Substitutions in a nanobody modelled against a Flavobacteriales peptidase M20

An isoleucine, flanked on its helix by a histidine and a glutamate, marks the largely helical site studied here on peptidase M20 from Flavobacteriales. The binder is a nanobody, numbered sequentially along its chain and not by an antibody scheme. All structures and effects on binding are computational judgements of a predicted interface, not measurements.

Target sequence, possibly a single domain: MEIPDKLKFEYLLSLDNHIETKGIDNRKETMKKIFEITKKIADLGFGEKDIHGITTDEEVYIKYEKWRKANNV

Starting nanobody: QVQLQESGGGLVQPGGSLRLSCAASGSISRFYIMGWYRQTPGNQRELVATITSGGGTDYADSLKGRFTISRENAENTVYLQMNSLKPEDTAIYYCKYEGYPTGFKSYDYWGQGTQVTVSS

Backbone model:
């Protein structure tokens, strides 16, 4: 019972984009993207702890960095 | 579970400087915003400055050029350098840690506050 890896990577990317964005108004748009992705994860039946765990899982982060480079994002 | 330890407050004369520190410990995310807010009696906390884990900074417009927020890359510690202090900067300064939301809740934590007093 696991969130699909691609969706984990999209969540992490949305967080990276959010922290790299300057300005309160611009961060409203990156926040909307975060919520779009967390809604997709929640619609699959996952909860708060599952989503939070994405940010603390070192193996996921290593895979995410590889995925990010492979997709030039 | 994040704990914040603030330090560096005190009494200074107008025109003086102080450097506030806020050390975060516990379950620190790679993705966070930390910042400083200040509060005077009878008023709401107001934003002073924020810094993200990626290094982006924002400041209240009235404080630009006098205050600088920074962080140590290898530490979860942020600093507020306050120069050219004025009596109106007198306040309790609070550190805030903002974890990013999961769609269910956010992981926001506040420090205990440190007093800054600017008076002759």
């Amino acid at each position: 019972m696991e969130i699909p890896d691609k969706l984990k990577f999209e969540y992490l990317l949305s967080l990276d984009n959010h922290i790299e964005t300057k300005g309160i108004d611009n961060r409203k748009e990156t926040m909307k993207k975060i919520f779009e992705i967390t809604k997709k994860i929640a619609d699959l039946g996952f909860g708060e702890k599952d989503i939070h765990g994405i940010t603390t899982d070192e193996e996921v982060y290593i895979k995410y960095e590889k995925w990010r480079k492979a997709n030039n994002v | 579970q994040v704990q914040l330890q603030e330090s560096g407050g005190g009494l200074v004369q107008p025109g003086g400087s102080l450097r506030l520190s806020c050390a975060a410990s516990g379950s620190i995310s790679r993705f966070y915003i930390m910042g400083w807010y200040r509060q005077t009696p009878g008023n709401q906390r107001e934003l002073v400055a924020t810094i993200t884990s990626g290094g982006g900074t924002d400041y209240a417009d009235s404080l630009k050029g006098r205050f600088t927020i920074s962080r140590e890359n290898a530490e979860n510690t942020v600093y507020l350098q306050m120069n050219s202090l004025k009596p109106e900067d007198t306040a309790i300064y609070y550190c805030k840690y903002e974890g990013y939301p999961t769609g269910f809740k956010s992981y926001d934590y506040w420090g205990q506050g440190t007093q800054v007093t600017v008076s002759s």

Initially, the binder's CDR1 reaches target L12, L15, D16, T55, E58 and Y61, its CDR2 meets I19 and R27, and its CDR3 spans a surface from L15 and I19 to E48 and H52. Each step is compared with the baseline, the best design up to that point.

The first step is R30K in CDR1, and the variant looks, in prediction, like a worse binder than the baseline. Binder R30 forms a salt bridge with target E58 and rests against Y61. Lysine keeps the charge but lacks the flat guanidinium group, and no reliable complex emerges.

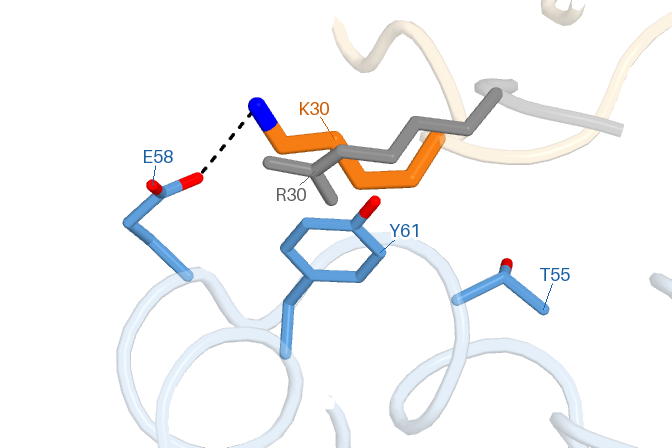
R30K near target T55, E58 and Y61, with the old side chain gray, the new one orange and target residues blue. Here and below, any dashes link polar atoms that lie close in one sampled model; the text follows the consensus of the predictions, so the two can differ.

G103R, placed in CDR3, shifts predicted binding unfavorably. The glycine only grazes target F35 and T38, and the arginine variant cannot be placed with confidence. A long, charged side chain may fit poorly beside this mostly nonpolar patch.

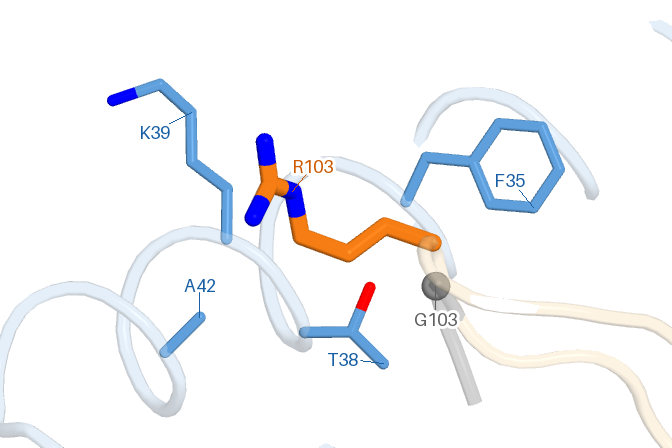
G103R with target F35, T38, K39 and A42.

Judged against the baseline, T102D with G103R in CDR3 confers diminished predicted binding. Binder T102 lies against target E48, I51 and H52, and the double variant has no dependable pose. Aspartate could be repelled by E48, but G103R is unfavorable alone, so the aspartate's share is unknown.

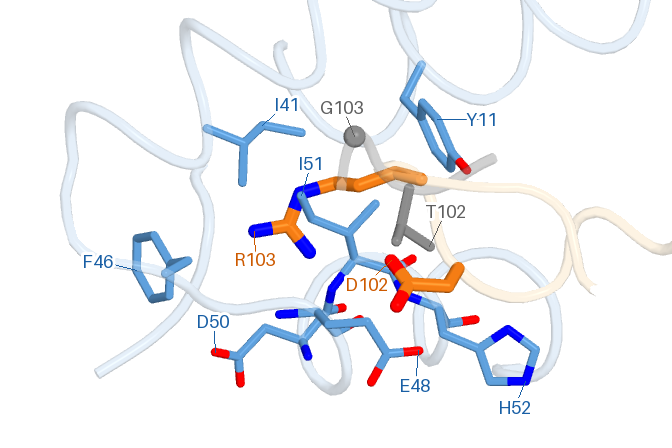
T102D and G103R laid onto the earlier pose, with target Y11, E48, I51 and H52 among the residues drawn.

For the T102I variant, the interface is predicted to bind better. Unlike threonine, isoleucine is wholly nonpolar, yet it leaves target E48, I51 and H52 and merely brushes M31 as the pose shifts. Binder I33 now packs against target I19, and binder T52 trades its hydrogen bond to the I19 backbone for one to E20, while binder P101 loses its bond to Y11 and its contact with M31. The benefit may come from this repositioning. T102I joins the baseline.

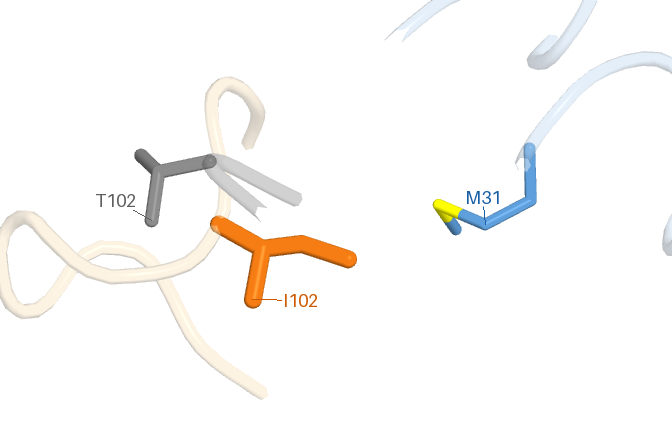
T102I beside target M31, with the old binder laid onto the new pose.

Following F31V in CDR1, the binder is expected to bind more weakly. The phenylalanine covers target L12, L15, D16, T55 and Y61, whereas valine reaches only L15 and T55. The pose moves, gaining some polar contacts but losing those of binder I33 with I19 and binder T52 with E20. Valine is probably too small for this broad surface.

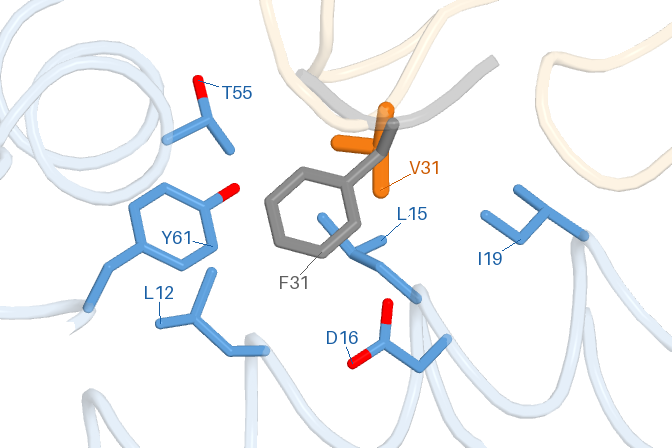
F31V with target L12, L15, D16, I19, T55 and Y61.

Predicted binding after S53H in CDR2 is much weaker. Serine hardly meets target I19, while histidine packs against it and hydrogen bonds to D16. CDR1 also gains contacts, but binder Y100 loses its hydrogen bond to target H18. That loss alone does not readily explain so large a drop.

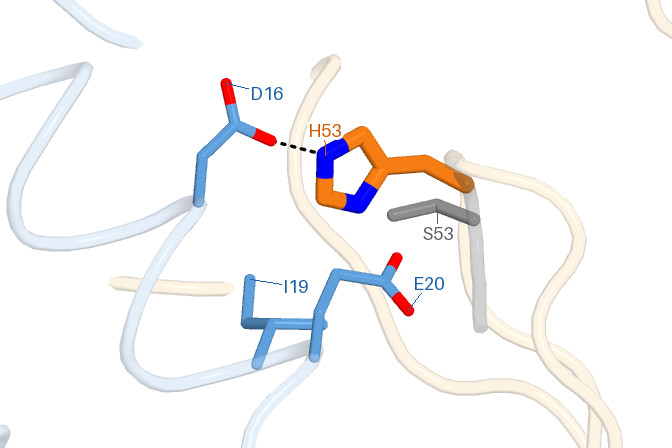
S53H with target D16, I19 and E20.

The F104P variant in CDR3 is modelled as a far worse binder than the baseline. The phenylalanine lies against target E48 and H52, and with proline no trustworthy pose is found. Proline restricts the backbone and removes its amide hydrogen, which may disturb the loop.

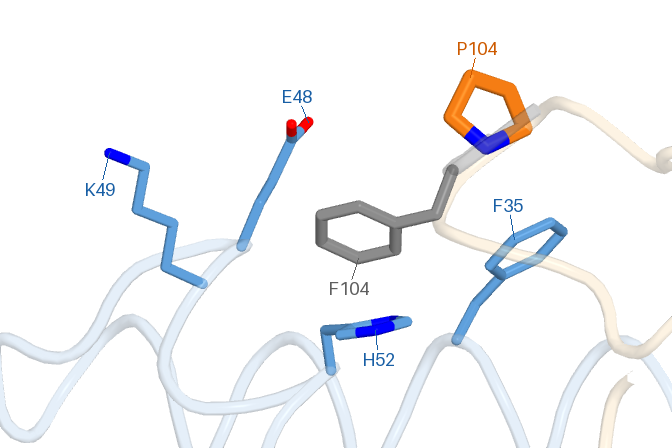
F104P laid onto the earlier pose, with target F35, E48, K49 and H52.

Y100L, also in CDR3, moves predicted binding in an unfavorable direction. The tyrosine packs against target L15, H18 and I19 and hydrogen bonds to H18 and R27. Leucine, with no ring or hydroxyl, keeps only L15. The pose shifts, and CDR2 gains bonds to the I19 backbone and R27 while losing E20, apparently too little to compensate.

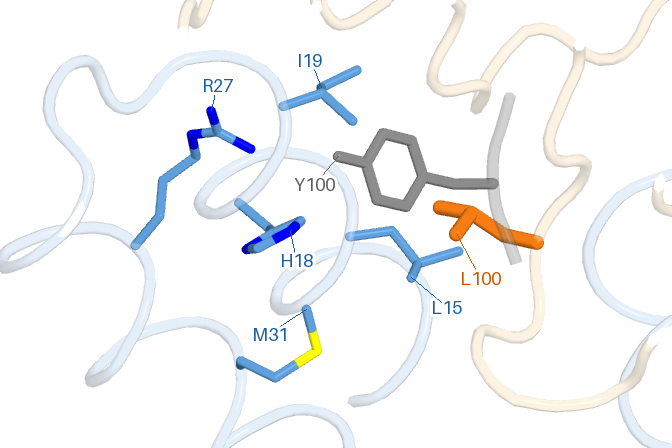
Y100L with target L15, H18, I19, R27 and M31.

Relative to the baseline, R30E in CDR1 confers greatly diminished predicted binding. The arginine's pairing with target E58 and contact with Y61 give way to an uncertain pose. Glutamate would set one negative charge against another, a likely source of repulsion.

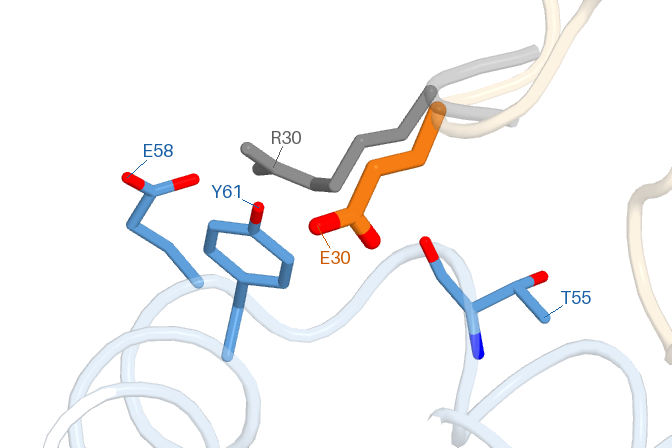
R30E laid onto the earlier pose, with target T55, E58 and Y61.

With P101G and F104V together in CDR3, the interface is computed to bind far better. Binder P101 packs against target Y11 and T55, whereas glycine makes backbone hydrogen bonds to both. Position 104 leaves E48 and H52, and its valine settles on the nonpolar M31, I34 and F35. Binder I102 takes up E48 and H52, and the G103 backbone bonds to Y11, although Y100 loses its bond to H18. A more flexible loop may let valine reach a better-matched surface, but neither substitution is tested alone. Both are carried forward.

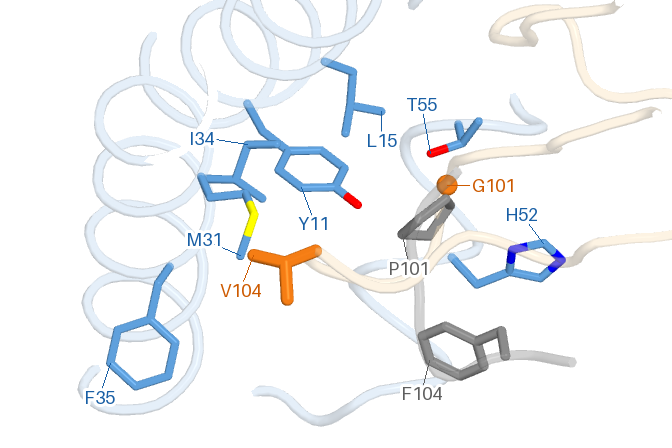
P101G and F104V with target Y11, L15, M31, I34, F35, H52 and T55.

Following G101L, the binder is predicted to bind much more weakly. The glycine backbone bonds to target Y11 and T55, and the leucine variant finds no convincing placement. So close an approach may leave no room for a projecting side chain.

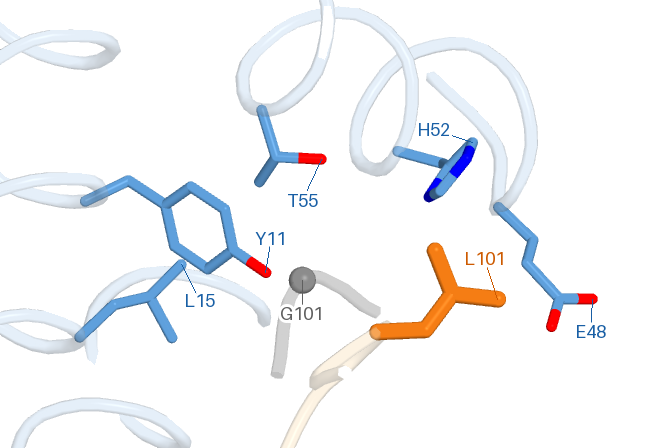
G101L with target Y11, L15, E48, H52 and T55.

Computed binding after Y107F in CDR3 is stronger. Although the tyrosine hydrogen bonds to target E48 in the starting design, it has no persistent target contact in this baseline, and neither does phenylalanine. Elsewhere, binder E98 gains a salt bridge with target R27, and Y100 packs against L15 and recovers its bond to H18. Removing the hydroxyl presumably acts indirectly, through the loop. Y107F enters the baseline.

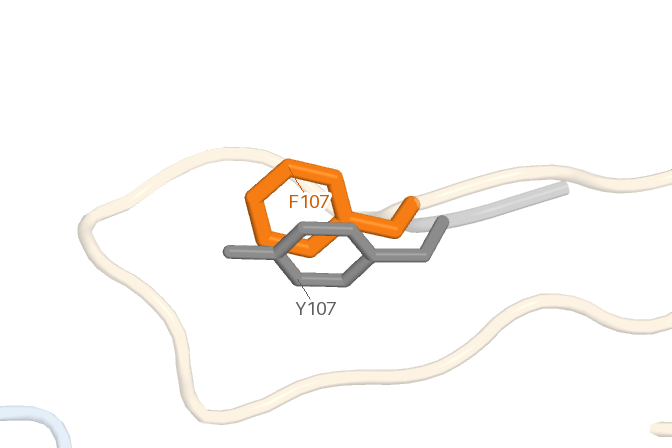
Y107F, with no target residue close enough to be drawn.

R30K in the updated baseline gives a variant that looks like a worse binder in the prediction. Here lysine preserves both the salt bridge with target E58 and the packing against Y61. However, binder E98 loses R27, and Y100 loses its L15 packing and H18 bond. Arginine's shape may help orient the binder, though the local contacts do not explain these distant losses.

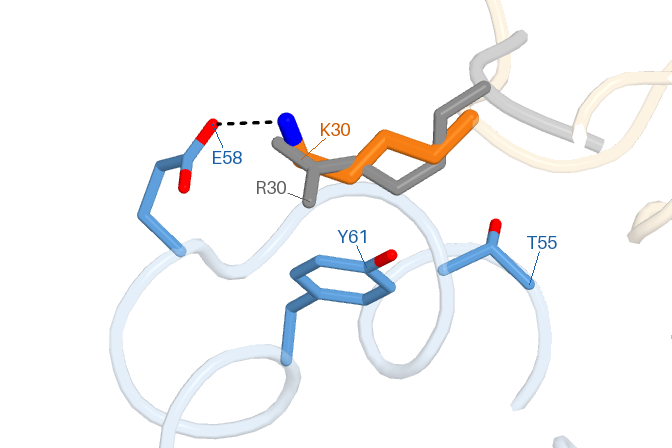
R30K with target T55, E58 and Y61.

G101I, introduced into CDR3, shifts predicted binding very unfavorably. The glycine backbone bonds to target T55, whereas isoleucine yields no credible pose. As with leucine, crowding or lost backbone freedom is a plausible cause.

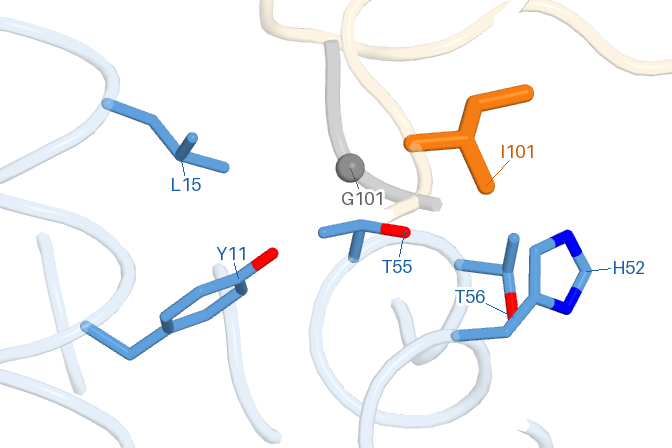
G101I with target Y11, L15, H52, T55 and T56.

Against the baseline, Y100Q confers sharply reduced predicted binding. The tyrosine both packs against target L15, H18 and I19 and bonds to H18 and R27, while the glutamine variant cannot be positioned reliably. Glutamine can form hydrogen bonds but probably cannot replace the ring's broad surface.

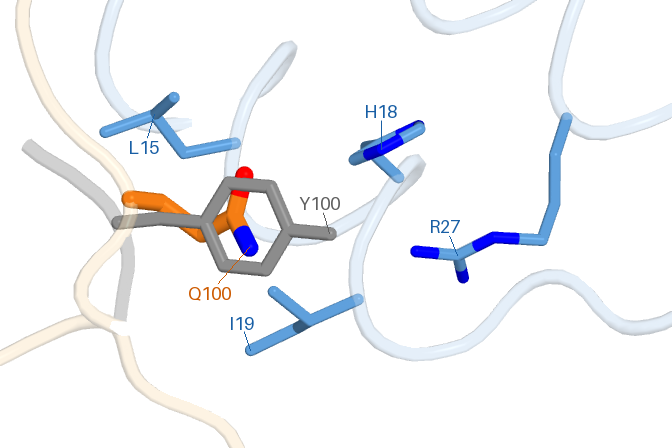
Y100Q with target L15, H18, I19 and R27.

For Y100L in this baseline, the modelled interface binds far worse. Leucine now retains the packing against target L15, H18 and I19, but not the hydrogen bonds to H18 and R27. Taken with the glutamine result, this suggests that the site favors nonpolar bulk and a polar tip in one residue.

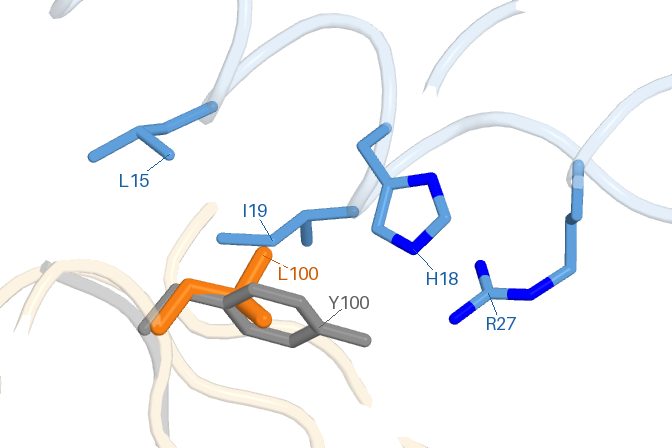
Y100L with target L15, H18, I19 and R27.

The best design overall carries P101G, T102I, F104V and Y107F. It is predicted to bind far better than the starting nanobody, with a confidently modelled interface.

Final sequence: QVQLQESGGGLVQPGGSLRLSCAASGSISRFYIMGWYRQTPGNQRELVATITSGGGTDYADSLKGRFTISRENAENTVYLQMNSLKPEDTAIYYCKYEGYGIGVKSFDYWGQGTQVTVSS

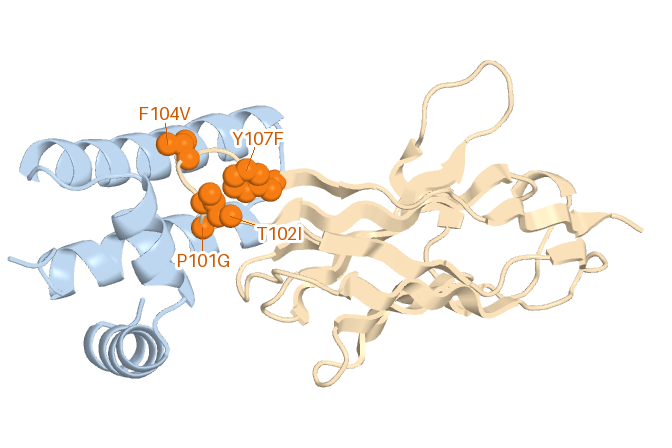
The whole final complex, with the target pale blue, the binder pale orange and side chains that differ from the start as orange spheres.

For this target, the predictions favor two aromatic anchors: binder F31 across target L12, L15, I19, T55 and Y61, and binder Y100 against L15, H18 and I19, with hydrogen bonds to H18 and R27. They prefer arginine at binder position 30, opposite target E58. In CDR3 they favor glycines at 101 and 103, whose backbones bond to target T55 and Y11, isoleucine at 102 against H52, and valine at 104 on M31, I34, F35 and T38, with G101 and V104 supported only as a pair. Phenylalanine at 107 appears to help indirectly. Binder T52, D58 and E98 add polar contacts with target E20, K22 and R27, respectively, but are not tested by substitution. The predictions disfavor lysine and especially glutamate at binder position 30, smaller nonaromatic residues at 31 or 100, histidine at 53, branched side chains at 101, arginine at 103 and proline at 104.